Client: Which surface does my minibinder cover? The target is an FMN-binding domain-containing protein from Alphaproteobacteria.

Target: MISSRRRPIQAKAPPLRPEVDLAAIKVRPNHAPVYFIRGNKGLSLVVLPIYGAGYQSTLRADLALEGDLNTVAGLSIYEQGETPGLGSRVTDPAWLAQWSGKQTANTAGEITISVVRGTGATPFEVDGIAGATRSTTGLSNLVRFWLGTDGYGPFAEAP

Starting binder: MSGMTIEELLKEIKKTAEEIDKNPDDEKLIKKLKMLIINLISAMRKEIEKDPEKGQEQLIKLGAKLIIIKLELAVFDFKNGKVYTN

This is the structural model for those sequences.
Amino acid sequence: MISSRRRPIQAKAPPLRPEVDLAAIKVRPNHAPVYFIRGNKGLSLVVLPIYGAGYQSTLRADLALEGDLNTVAGLSIYEQGETPGLGSRVTDPAWLAQWSGKQTANTAGEITISVVRGTGATPFEVDGIAGATRSTTGLSNLVRFWLGTDGYGPFAEAP
Amino acid sequence: MSGMTIEELLKEIKKTAEEIDKNPDDEKLIKKLKMLIINLISAMRKEIEKDPEKGQEQLIKLGAKLIIIKLELAVFDFKNGKVYTN
């Protein structure tokens, strides 16, 4: 058990360079609380907290991956203040259900998951929401940030 | 704005798990169960933000009460790209 004994002063989280800060958060934390869920019949999930700029608010969500760490199990948005009836539709259960089964990275390991305008055509693409392009673009960008090398990307298995 | 309460989520999780026992290949039920679990984590995360020590204890106790799942809290270290548990 790792105790919470006082350690040498941890370095403050460095500011993100603007060109890599797709989530528009300016500073990434040093740590995040993640959850592993295991159950019967091979149920295996990892739940990753993510956040970033939507259009009119900060979006906060839990992104769950299957045990392969590449297939999206689901997305839950638990904080948003987007325009009601437009950007707030990112919380619609039918829209959120699209995320289940999407692939995060292609075979080259590049993060390719995104929300597109209109209808998605590949296993990496989530349909957009008419009238809410800025909100869904923000969500798409923050998801891609948190799956990348500055976020949870190094989470991939390494001995 | 408001979603299901933690108690409502727990009730639906138990019900959905029972339905899966009767219909283990039903992908819609499995997807529903996964989404209910994810929503439970999100609801508990709000409690953890209010009181991190107490909220984390509550989440662990809830996981232990849900016989069908084991829930484990871990810490991701962004500097080193690694996960560790206590």

Consultant: It covers a sheet and neighbouring loops. A binder helix lies across the sheet's face, while a binder strand pairs with its edge. All structures and outcomes here are computed predictions, with no experimental check.

Client: Each round makes replacements in the parent, the best binder so far. Is tyrosine in place of Phe78, with glutamate in place of Asn86, bad news for binding?

Consultant: Yes, predicted binding worsens. The tyrosine keeps phenylalanine's niche among target residues 28–32, Trp146, Gly151 and Tyr152, adding a hydrogen bond to Tyr152. The glutamate only grazes the target. These contacts don't explain the decline.

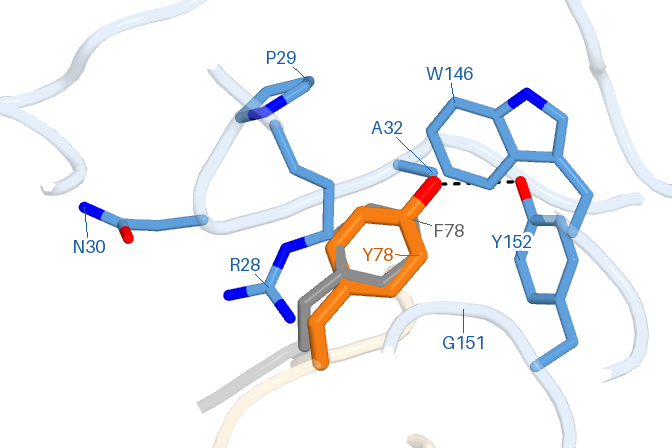
Tyrosine (orange) in place of Phe78 (gray), with target Arg28, Trp146 and Tyr152 (blue). Only one of the repeated predictions is pictured each time, with dashes for its possible hydrogen bonds; the text follows the consensus of the predictions, so the two can differ.

Client: Can arginine in place of Lys31, with tyrosine in place of Ile69, be regarded as beneficial?

Consultant: No, the pair is predicted to be inconsequential. Position 31 stays peripheral. The tyrosine retains contact with target Ile37 and reaches Gly39 and Ser44, without evident benefit.

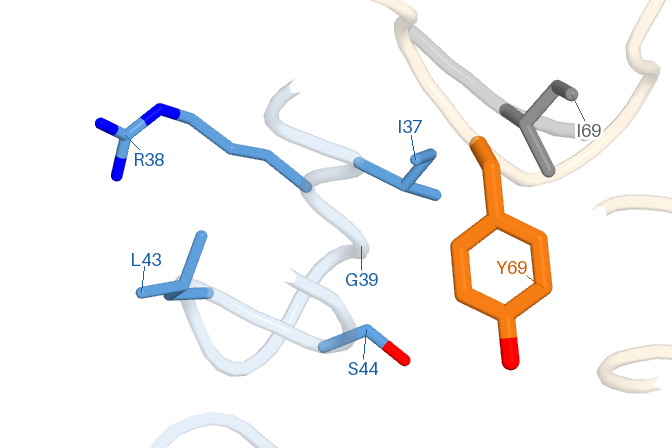
Tyrosine in place of Ile69, with target Ile37, Gly39 and Ser44.

Client: Arginine in place of the binder's Ile37 and leucine in place of Phe78: keep or toss?

Consultant: Toss; predicted binding worsens greatly. Arginine still meets the target's own Ile37, and leucine keeps phenylalanine's neighbours, but binder Lys70 loses its backbone hydrogen bond to target Arg38. Charge against a hydrophobic residue, loss of the aromatic ring, or both could be responsible.

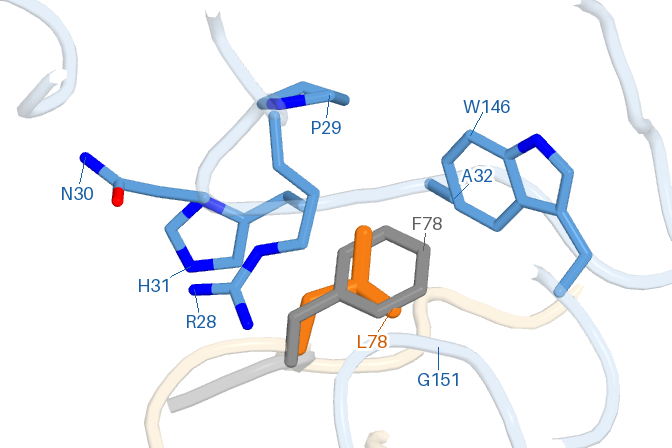
Leucine in place of Phe78, with target Arg28, His31 and Trp146.

Client: Is histidine in place of Arg45, with leucine in place of Glu72, bad news?

Consultant: No, neither good nor bad in the predictions. Histidine trades arginine's salt bridge to target Asp62 for hydrogen bonds to Asp62 and Tyr35, which may compensate. Position 72 pairs with target Phe36 through its backbone, as before.

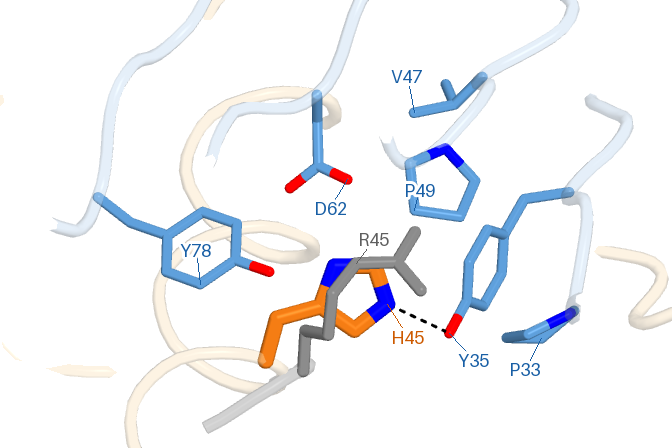
Histidine in place of Arg45, with target Tyr35, Asp62 and Tyr78.

Client: Does lysine in place of Ile38, with isoleucine in place of Val75, benefit target engagement?

Consultant: No, it is predicted to be severely detrimental. The binder can no longer be placed reliably, so its new contacts are unknown. In the parent, Ile38 rests on target Ala64, Ala73 and Gly74, and Val75 on His31. Burying a charge against that small, nonpolar patch is a plausible cause, though unproven.

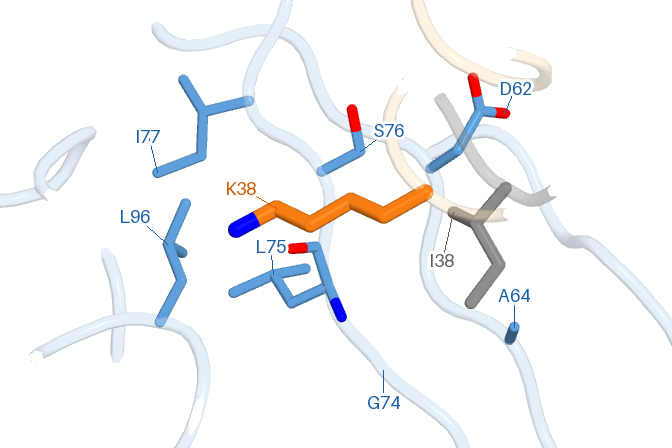
Lysine in place of Ile38, overlaid on the parent's pose, with target Ala64, Gly74 and Ser76.

Client: Alanine in place of Lys70 and isoleucine in place of Leu71: keep or toss?

Consultant: Toss; modelled binding worsens. Alanine preserves the backbone bond to target Arg38, while isoleucine keeps target Tyr35 and adds Ile37. The contacts offer no clear reason for the setback.

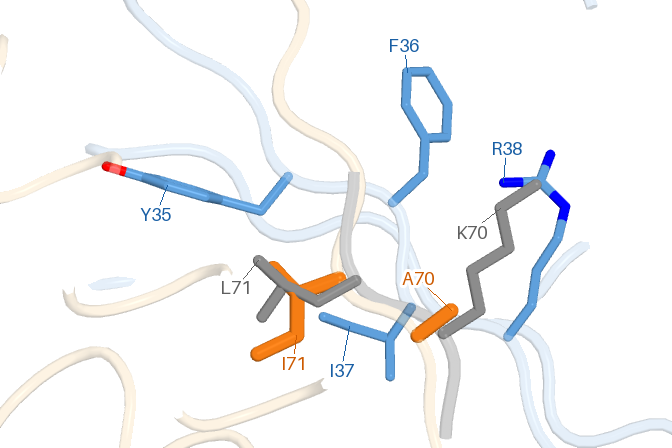
Alanine in place of Lys70 and isoleucine in place of Leu71, with target Tyr35, Ile37 and Arg38.

Client: Is leucine in place of Arg45, with glutamine in place of Phe78, bad news?

Consultant: Yes, binding is expected to weaken. Leucine forfeits the salt bridge to target Asp62. Glutamine bonds to the backbone of target Thr149 but loses most of the ring's packing, including Trp146 and Tyr152. A flexible, polar side chain probably suits that aromatic niche poorly, although either replacement could contribute.

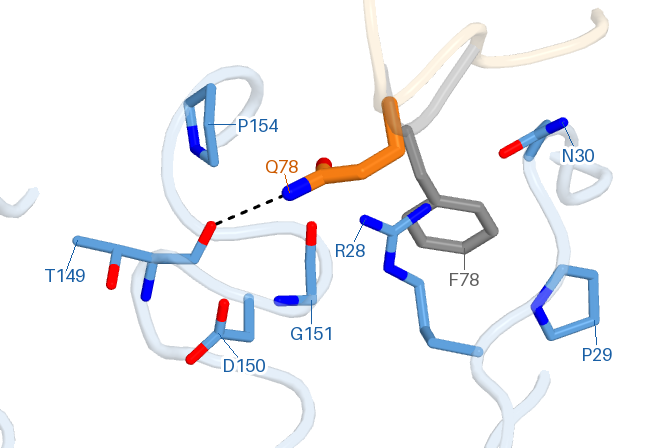
Glutamine in place of Phe78, with target Arg28, Asn30 and Thr149.

Client: Can valine in place of Ile38, with lysine in place of Arg45, count as beneficial?

Consultant: No, it is detrimental to predicted binding. Valine keeps target Ala64 but exchanges Ala73 and Gly74 for Ser76. Lysine preserves the salt bridge to target Asp62, yet loses contact with Pro49 and the hydrogen bond to Pro33's backbone. Even conservative replacements may loosen the fit.

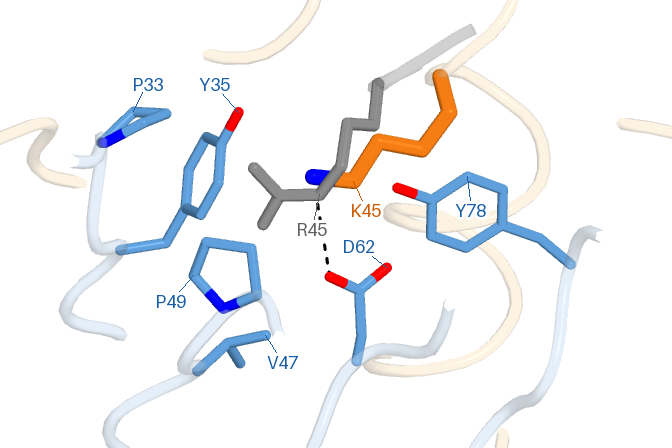
Lysine in place of Arg45, with target Pro33, Pro49 and Asp62.

Client: Isoleucine in place of Glu72 and lysine in place of Gly81: keep or toss?

Consultant: Keep; predicted binding improves, and this becomes the parent. Isoleucine, whose branched shape suits strands, adds side-chain packing to the existing backbone bond with target Phe36. Where glycine only brushes target Pro154 and Phe155, lysine hydrogen-bonds to the backbones of Thr149, Gly151 and Gly153. Its amino group probably suits that loop's carbonyl oxygens, but the two contributions can't be separated.

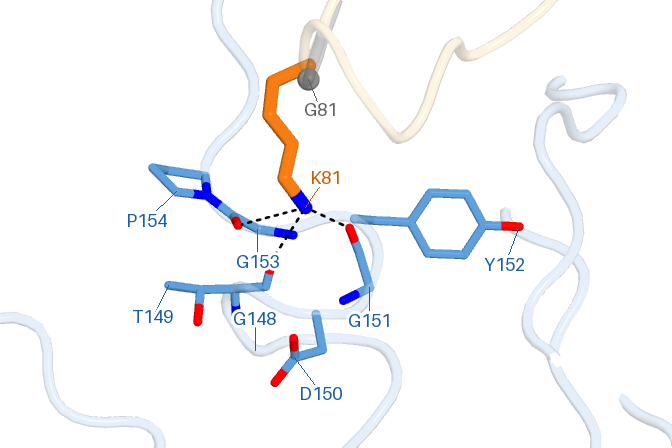
Lysine in place of Gly81, with target Thr149, Gly151 and Gly153.

Client: Is valine in place of Ile41, with tyrosine in place of Phe76, bad news?

Consultant: No, predicted binding is about the same. The smaller valine still reaches target Tyr35 and Val47. Tyrosine loses target Val34 but retains Tyr152, Phe155 and the backbone bond to Ala32, so either ring seems to serve.

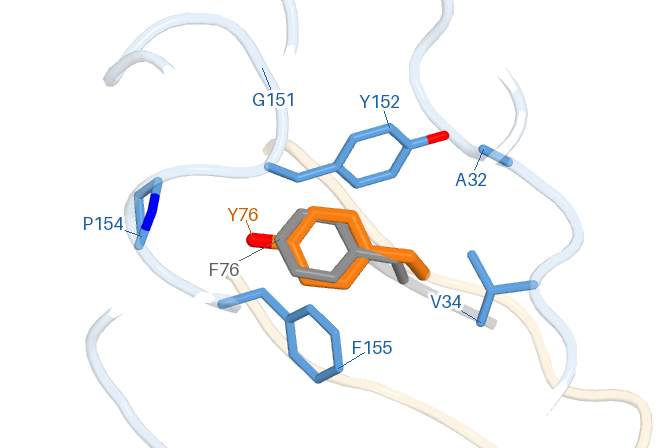
Tyrosine in place of Phe76, with target Ala32, Tyr152 and Phe155.

Client: Is valine in place of Ile41 beneficial alongside serine in place of Ala74?

Consultant: No, the computed effect is inconsequential. Valine again keeps isoleucine's partners. Serine, nearly as small as alanine, maintains the backbone bond to target Val34 and the packing against Phe36.

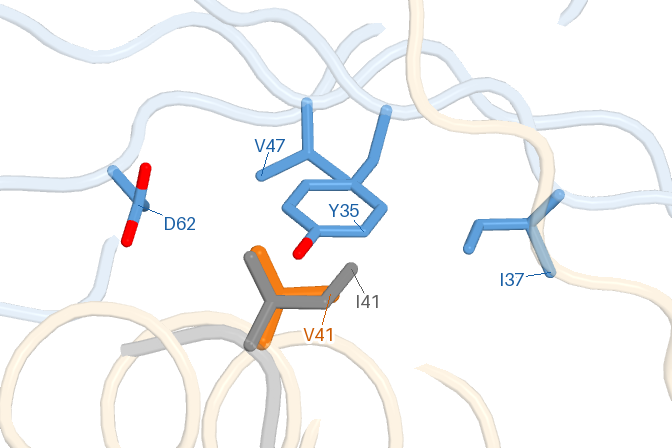
Valine in place of Ile41, with target Tyr35 and Val47.

Client: Aspartate in place of Arg45 and lysine in place of Ile48: keep or toss?

Consultant: Either; predicted binding hardly changes, so the parent stays. Aspartate puts a like charge beside target Asp62 instead of a salt bridge, but hydrogen-bonds to Tyr35. Binder Glu49 also gains a salt bridge to target Arg60, perhaps offsetting the repulsion. Position 48 remains marginal.

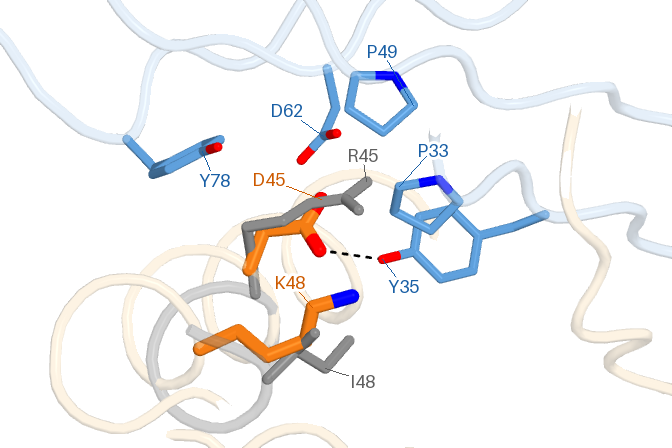
Aspartate in place of Arg45 and lysine in place of Ile48, with target Pro33, Tyr35 and Asp62.

Client: Is threonine in place of Ile38, with isoleucine in place of Leu59, bad news?

Consultant: No, the prediction is neutral. Threonine keeps target Ala64 and shifts from Gly74 toward Asp62, Leu75 and Ser76, a partly polar setting that may accommodate its hydroxyl. Position 59 now only skims target Tyr35.

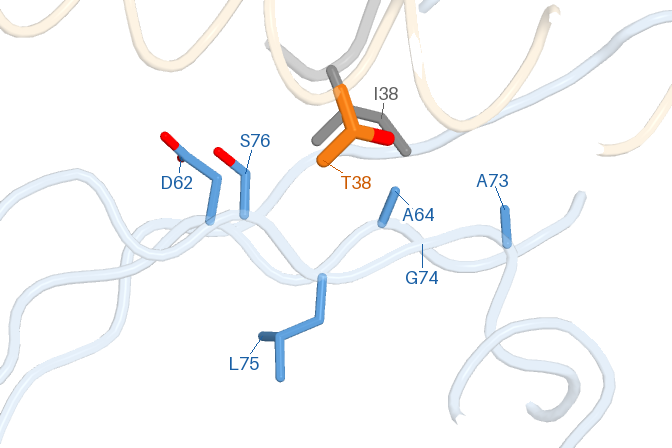
Threonine in place of Ile38, with target Asp62, Ala64 and Ser76.

Client: Can lysine in place of Ile41, with tryptophan in place of Val83, be regarded as beneficial?

Consultant: No, it is highly detrimental to modelled binding. Lysine gains a salt bridge to target Asp62 but leaves hydrophobic Val47. Tryptophan adds target Val34, Val46 and Leu48, while binder Phe76 loses target Phe155. A buried charge or crowding by the large ring may outweigh the new contacts.

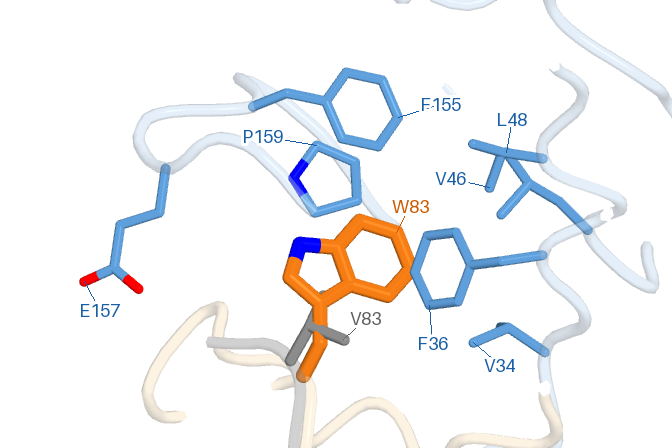
Tryptophan in place of Val83, with target Phe36, Val46, Leu48 and Phe155.

Client: Valine in place of Ile41 and proline in place of Leu73: keep or toss?

Consultant: Keep; predicted binding improves. Both positions still touch target Tyr35, and valine retains Val47. Elsewhere, binder Lys34 gains a hydrogen bond to target Gly42's backbone, and binder Glu49 one to target Tyr78. Valine's earlier neutral pairings point toward proline, perhaps through backbone stiffening, but proline is never tried alone and its contacts don't explain the gain.

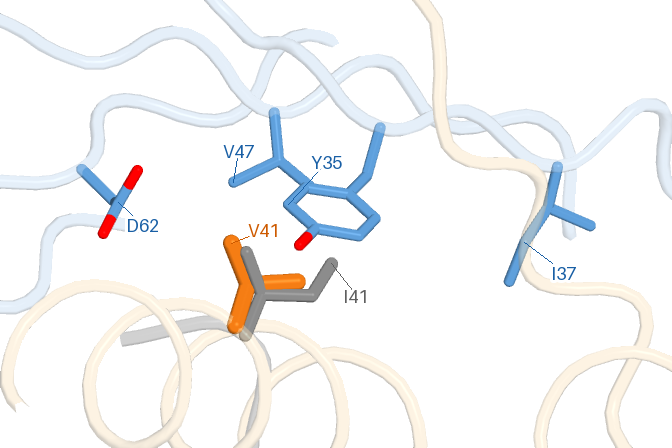
Valine in place of Ile41, with target Tyr35, Ile37 and Val47.

Client: Which design comes out best overall?

Consultant: That last one, which is predicted to bind better than the start, with a confidently modelled interface. It carries Val41, Ile72, Pro73 and Lys81.

Final binder: MSGMTIEELLKEIKKTAEEIDKNPDDEKLIKKLKMLIINLVSAMRKEIEKDPEKGQEQLIKLGAKLIIIKLIPAVFDFKNKKVYTN

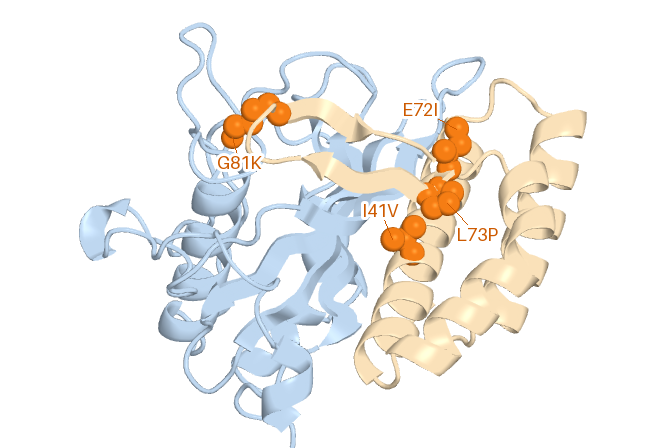
The final complex, with the target pale blue, the binder pale orange and the replaced side chains as orange spheres.

Client: What does this target want from a binder?

Consultant: Along the sheet's edge, the predictions favor backbone pairing through binder positions 72, 74, 76 and 78. They favor phenylalanine at 78 beside target Trp146 and Tyr152; every alternative tried fares worse, though always with a second replacement. Either phenylalanine or tyrosine serves at 76, and alanine or serine at 74. Ile72 against target Phe36 is favored together with Lys81 reaching the target's loop backbone, as is Pro73 together with Val41.

On the sheet's face, they favor compact, uncharged binder side chains: isoleucine or threonine at 38, and valine or isoleucine at 41. Position 45 appears more tolerant, accepting arginine, histidine or aspartate, although the pairs containing lysine or leucine there fall behind.

They argue against positive charge at binder positions 37, 38 and 41, and against tryptophan at 83, again judging from paired replacements. Extra contacts alone don't ensure better predicted binding.